How can a small protein fit a surface where oily side chains lie among charged ones? This site on a DUF86 domain-containing protein from Actinomycetes mixes arginines, aspartates and nonpolar residues across helices and a loop. Covering any of them displaces water, which is generally favorable for a hydrocarbon but costly for a charge left without a partner.

The target sequence: MWRPEYLYLREMRDAISRIVALVDGVQLSADLEGDWVKADALAWNFTILGEAAAKLPEEFRTGHPEIIWRRPIGLRNRVVHGYWSIDVDILVTTARNDLPELGRQLDVLLSGMEP

The starting design, an 86-residue minibinder: MSLREELLEIFREAAERSPSPGLVEGMARRFLRELARLGYRVGSESVYAYIDAREEAAARGLDEETLERIDRAVFRAFKRARKAQR

The predicted pose of the binder on its target:
């Protein structure tokens, strides 16, 4: 029987995989500006990522300070409440530069937990 | 107008309108210190700098209405600056 934290961490990890896949073929930010379906999918998965992080108990988050939990949560809030003002190019950059490391950190946590 | 000047004006206006101008000023100091370190380049690090400063300001009691006004102004400024920096 797995812990509720395992499910939220899994949701985060899966969202990261989808985000990375969405940006893997992106050549220019203009490609996303003209492909609002892909841009919306990207934004949606950032909301899944941040929402799953927010559902983790605060005690769990403070127990794992190697992850800066406020950042995926804060990004989700910027997408949900101000998506039309955030540059899609910044979401692509975040996906490429920052999410792989978060994914690796989540893999470490998940490997230490039994499903 | 430079991103630095625009951001300074955004926070000056927010402090004037806020019931907690000291908290707005503190948020601005933290945020703009990080932006200066980043050379005012807009990217994921500058967005994280904003998120960090916003979270701290909210924890210190800055009201959500003020934070939402700052959000809109800052990300509009970021969008303009990012376009110019490409």
């Amino acid at each position: 029987m797995w812990r509720p934290e395992y499910l939220y961490l899994r949701e985060m990890r899966d969202a990261i995989s989808r985000i990375v896949a969405l940006v893997d073929g992106v050549q220019l930010s203009a490609d996303l500006e003209g492909d609002w379906v892909k841009a919306d999918a990207l934004a949606w998965n950032f909301t899944i990522l941040g929402e799953a992080a927010a559902k983790l108990p605060e005690e769990f988050r403070t127990g794992h300070p190697e992850i800066i939990w406020r950042r995926p949560i804060g990004l989700r809030n910027r997408v949900v409440h101000g998506y039309w003002s955030i540059d899609v190019d910044i979401l692509v950059t975040t996906a490429r530069n920052d999410l792989p490391e978060l994914g690796r950190q989540l893999d470490v946590l998940l490997s230490g937990m039994e499903p | 107008m430079s991103l630095r000047e625009e951001l300074l004006e955004i926070f000056r206006e927010a402090a004037e309108r806020s019931p907690s101008p000291g908290l707005v000023e503190g948020m601005a100091r933290r945020f703009l210190r990080e932006l200066a370190r980043l050379g005012y380049r807009v990217g994921s690090e500058s967005v994280y700098a904003y998120i960090d400063a916003r979270e701290e300001a909210a924890a210190r009691g800055l009201d959500e209405e003020t934070l939402e006004r700052i959000d809109r102004a800052v990300f509009r400024a970021f969008k303009r600056a990012r376009k110019a920096q490409r």

Every structure here is a computer prediction, and every outcome comes from scoring its interface rather than from measurement. Each variant carries one mutation in the binder and is compared with the parent, the best design up to that point.

Problem: I51, in the binder's third helix, rests against target G74 and L75. What does I51S do?

Solution: Predicted affinity is lower. Serine only grazes target G74 and R78, and neighboring binder D52 loses its salt bridge to target R71. Glycine has no side chain, so it probably leaves a hollow in the target helix that isoleucine fills and a small, polar serine cannot.

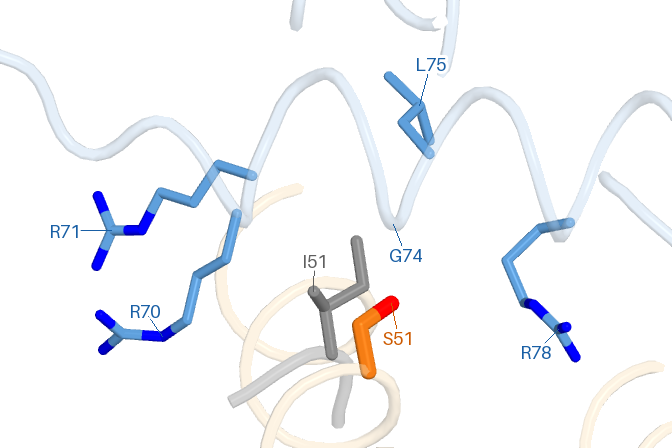
I51S near target R70, R71, G74, L75 and R78, with the old side chain gray, the new one orange and target residues blue. Only one of the repeated predictions is pictured each time, with dashes for its possible hydrogen bonds; some don't hold up in repeat predictions, and the text doesn't count them.

Problem: F75, in the binder's fourth helix, lies against target R78, S85 and I86. How does F75V fare?

Solution: The variant is far inferior by the score. It cannot be placed on the target with confidence, so its contacts are unknown. Valine is still hydrophobic, but it plausibly lacks the reach and broad face with which the ring spans the arginine and the loop.

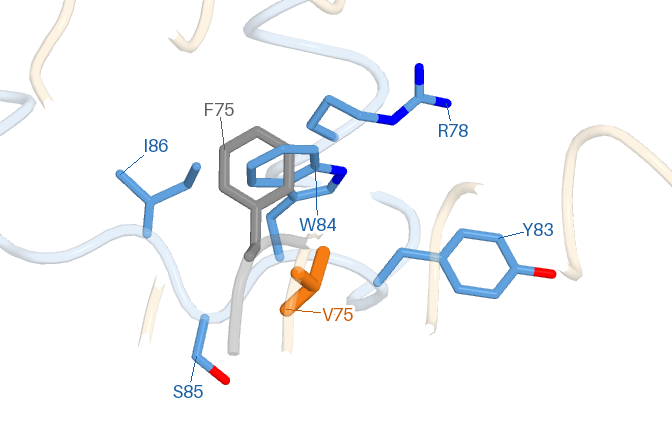
F75V with target R78, Y83, W84, S85 and I86.

Problem: Binder S44, in helix 3, touches target T94. What follows from S44K?

Solution: The modelled interface improves, and this variant becomes the parent. Lysine lies along target T93, N97 and D98 and forms a salt bridge with that aspartate, although binder F75 loses contact with target I86. The likely gain comes from a longer side chain that carries a positive charge to a carboxylate beyond serine's reach.

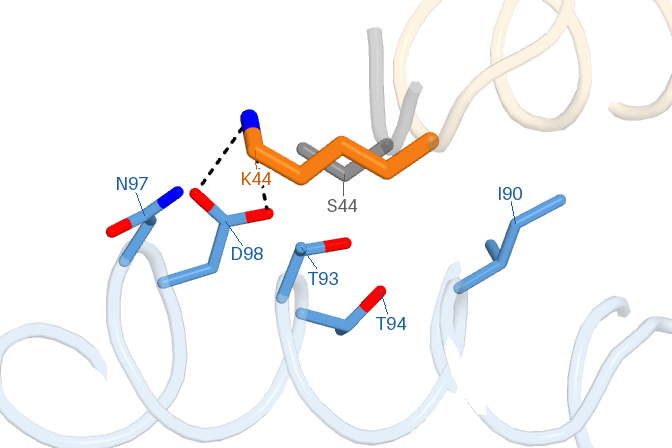
S44K with target I90, T93, T94, N97 and D98.

Problem: Y48, a turn further along binder helix 3, contacts target R71 and D98 and hydrogen-bonds to the latter. What is the effect of Y48W?

Solution: This variant is expected to be a much weaker binder. Tryptophan still meets target R71, but both the packing and the hydrogen bond with D98 disappear. A new contact between binder F75 and target S85 does not compensate. Tyrosine's hydroxyl seems well placed for the aspartate, in a geometry the bulkier indole does not reproduce.

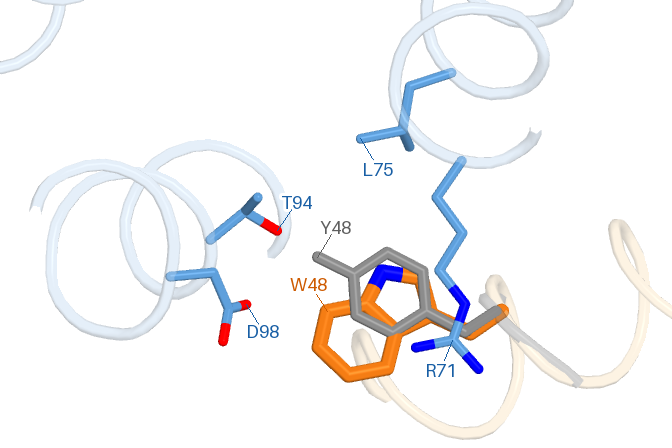
Y48W with target R71, L75, T94 and D98.

Problem: In the current parent, binder I51 touches target R70, G74 and L75. What happens when I51V removes one carbon?

Solution: Predicted affinity is much lower. Valine keeps target R70 and G74 but no longer reaches L75. Both side chains are branched and nonpolar, which suggests that the exact fit matters here as well as hydrophobicity.

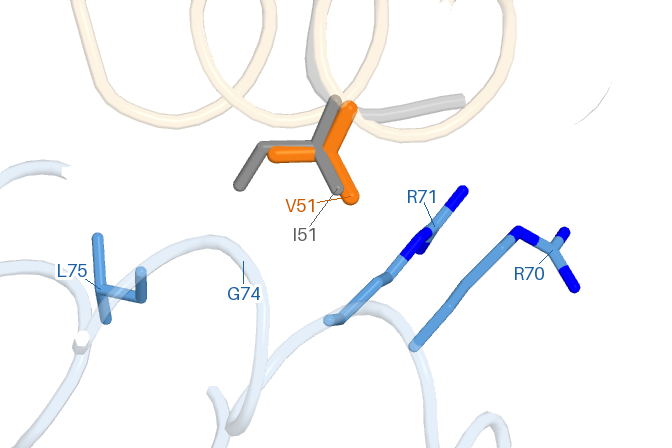
I51V with target R70, R71, G74 and L75.

Problem: Binder D71, in helix 4, forms a salt bridge with target R78. How does D71L compare?

Solution: The modelled interface deteriorates. Leucine settles against target R78 and W84, and binder R54 no longer sits near the like charge of that arginine, but the salt bridge is gone. Setting a bulky hydrocarbon against a charged group may cost more than the added packing returns.

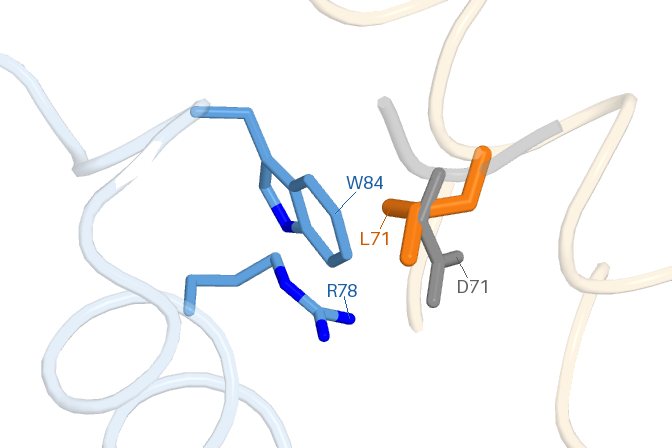
D71L with target R78 and W84.

Problem: I51M puts an unbranched side chain where the binder's isoleucine meets target R70, G74 and L75. What is the result?

Solution: By the score, the variant is greatly inferior. No reliable arrangement of the complex emerges, so contacts cannot explain the drop. Methionine may be too long or too flexible for a spot so close to the target's backbone.

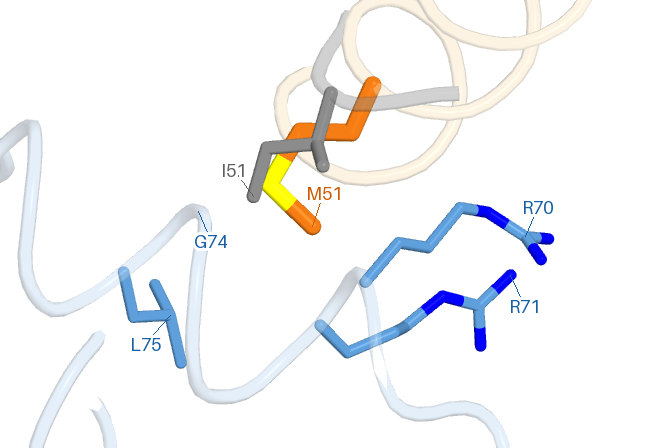
I51M with target R70, R71, G74 and L75.

Problem: Binder R76, in helix 4, has no consistent contact with the target. What does R76M do?

Solution: Predicted affinity is essentially unchanged, and the mutation is not kept. Methionine brushes target Y83 and W84. Binder K79 also gains contacts with both, plus a hydrogen bond to the backbone of target S85. The contacts do not explain why these additions bring no net benefit.

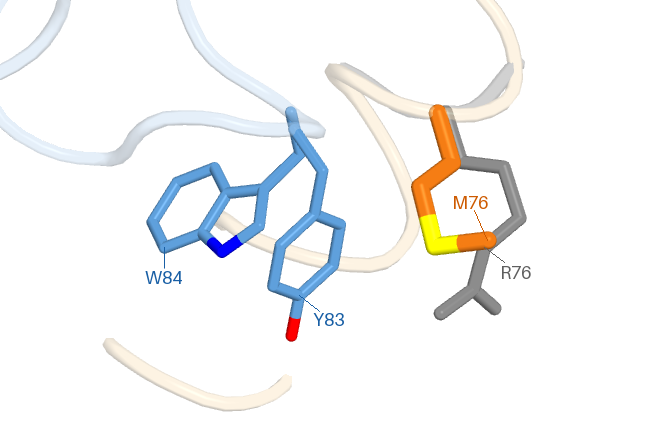
R76M with target Y83 and W84.

Problem: Binder V47, in helix 3, nestles against target I86 and I90. How does V47M change things?

Solution: The modelled interface deteriorates sharply. Methionine touches target I90 but loses I86, despite being larger. A compact, branched valine probably fits against both isoleucines at once, whereas the longer chain has to turn aside.

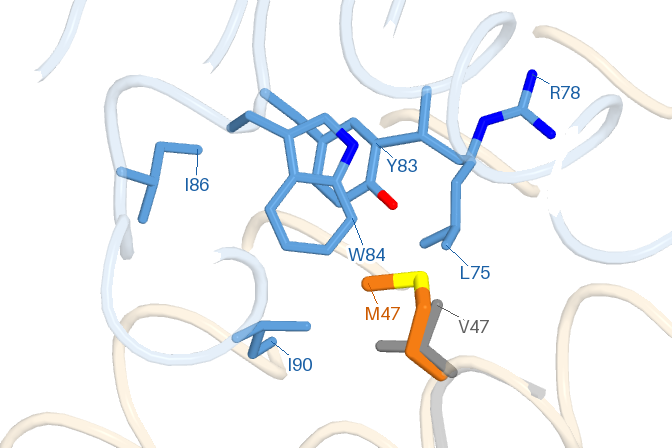
V47M with target I86 and I90, along with L75, R78, Y83 and W84.

Problem: Binder K44 runs along target T93, N97 and D98 and pairs with the aspartate's charge. What comes of K44R?

Solution: The variant is expected to be a stronger binder and is the new parent. Arginine keeps the salt bridge to target D98 and the packing against T93 and N97. It finds no new partner, so the contacts alone do not explain the gain. Its flat guanidinium group may offer the carboxylate better hydrogen-bond geometry than lysine's amine does.

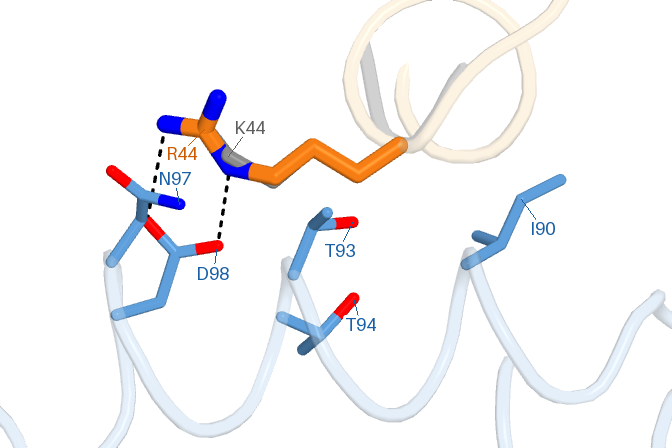
K44R with target I90, T93, T94, N97 and D98.

Problem: Binder I51 still sits against target R70, G74 and L75. What happens when I51H introduces a polar ring?

Solution: Predicted affinity is far lower. Histidine hydrogen-bonds to the backbone of target G74 and touches G74 and R78, giving up R70 and L75. The hydrogen bond is apparently a poor exchange for snug nonpolar packing, perhaps because the ring must shed water to make it.

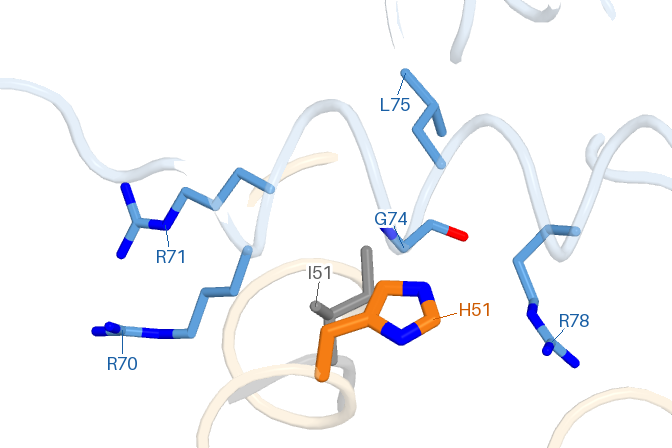
I51H with target R70, R71, G74, L75 and R78.

Problem: Binder R82, in helix 4, forms salt bridges with target D87 and D89 and leans on I90. How does R82L fare?

Solution: The score is about level, and the parent stays. Leucine merely contacts target D87, and the salt bridges vanish. Those ion pairs may be worth little overall, as is common where water competes for the charges.

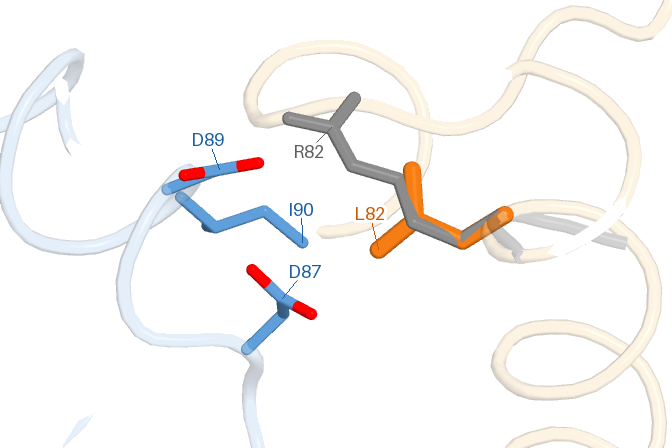
R82L with target D87, D89 and I90.

Problem: Binder D52, in helix 3, lies against target R70 and forms salt bridges with it and R71. What does D52Y do?

Solution: A weaker binder is expected. Tyrosine rests against both target arginines and hydrogen-bonds to R71. Elsewhere, binder R86 gains a hydrogen bond to target S29, and binder R30 is no longer near the like charge of target R70. Even so, a neutral ring seems unable to replace a negative charge beside two positive ones.

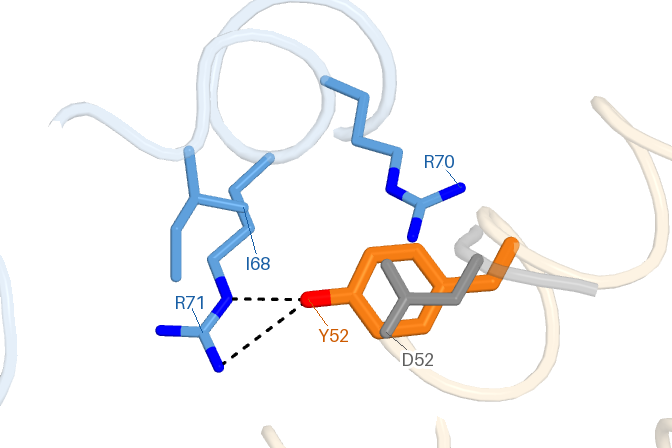
D52Y with target I68, R70 and R71.

Problem: I51D places a negative charge where the binder's isoleucine contacts target R70, G74 and L75. How does the interface respond?

Solution: In the model, it deteriorates severely. Aspartate touches target G74 and forms a salt bridge with R78, but loses R70 and L75. Binder R30 again ends up away from target R70. The new ion pair probably cannot repay the lost packing and the cost of partly burying a carboxylate.

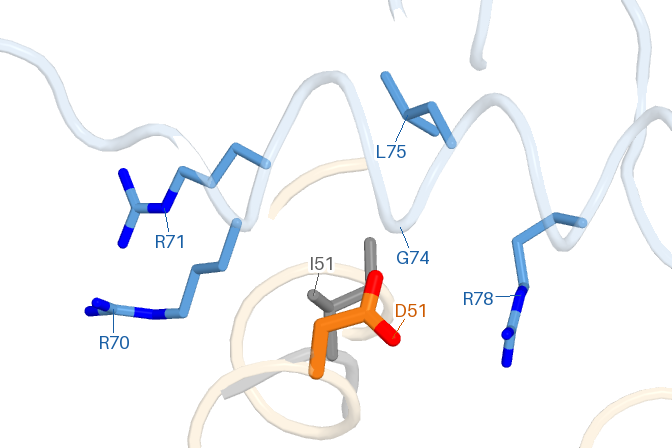
I51D with target R70, R71, G74, L75 and R78.

Problem: Binder D52 pairs with target R70 and R71 from within helix 3. What is the effect of D52P?

Solution: The variant scores as far inferior to the parent. Proline touches target R70 but makes no salt bridges, and binder I51 loses target L75. New contacts from binder R44 to target D98 and from binder Y50 to target R78 do not offset this. Besides removing the charge, proline lacks a backbone NH and may distort the helix.

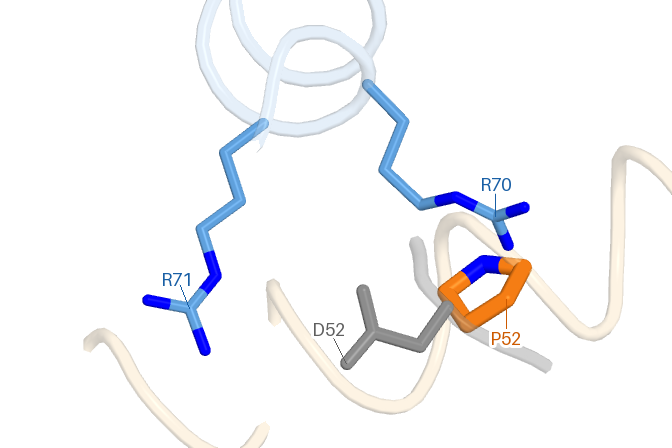
D52P with target R70 and R71.

Problem: Binder D71 both touches target R78 and balances its charge. What happens with D71S?

Solution: Predicted affinity hardly moves, so the parent is retained. Serine makes only glancing contact with target R78, while binder E68 takes up a salt bridge to it. That substitute partner, together with serine's small, polar side chain, may explain why this mutation is tolerated when D71L is not.

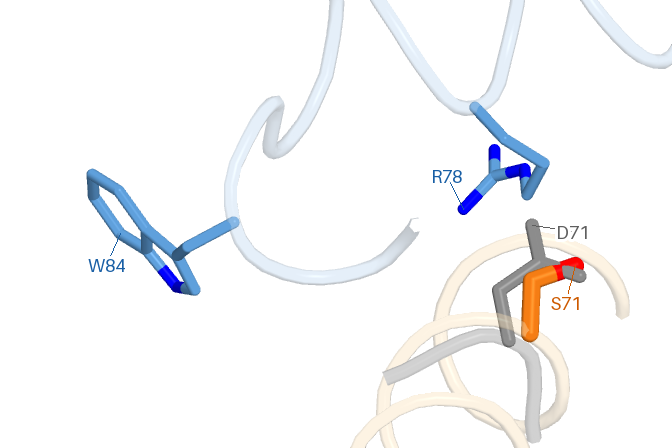
D71S with target R78 and W84.

The best design differs from the start only by S44R, reached through S44K and then K44R. It is far superior to the starting design by the score, and its interface is predicted with confidence.

Its sequence: MSLREELLEIFREAAERSPSPGLVEGMARRFLRELARLGYRVGRESVYAYIDAREEAAARGLDEETLERIDRAVFRAFKRARKAQR

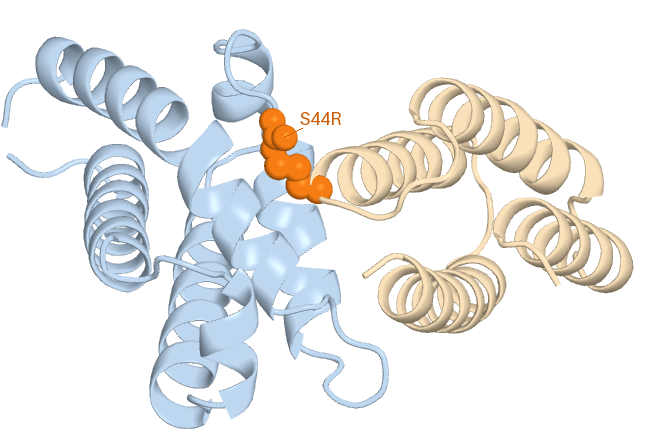
The whole final complex, with the target pale blue, the binder pale orange and the side chain changed by S44R as orange spheres.

What does this target want from a binder? The predictions favor an interface carried largely by one face of binder helix 3. Position 44 does best with a long, positive side chain that reaches target D98, with arginine ahead of lysine and lysine ahead of serine. Binder Y48 supplies a hydrogen bond to the same aspartate, and binder D52 offers a negative charge to target R70 and R71. Among these polar contacts, the models prefer branched hydrocarbons of just the right size: binder V47 against target I86 and I90, and binder I51 over target G74 and L75.

On helix 4, the predictions favor the aromatic ring of binder F75 against target R78 and the nearby loop. That arginine also appears to want an acidic partner, which either binder D71 or E68 can provide. Binder positions 76 and 82 are more forgiving, accepting methionine and leucine respectively with little change.

The modelled results argue against shortening, lengthening or adding polarity to binder I51, enlarging V47 or Y48, and shrinking F75. They also discourage leucine at binder position 71 and the loss of the acid at 52, especially to proline. In these predictions, a new hydrogen bond or salt bridge does not make up for giving up a closely fitting nonpolar side chain.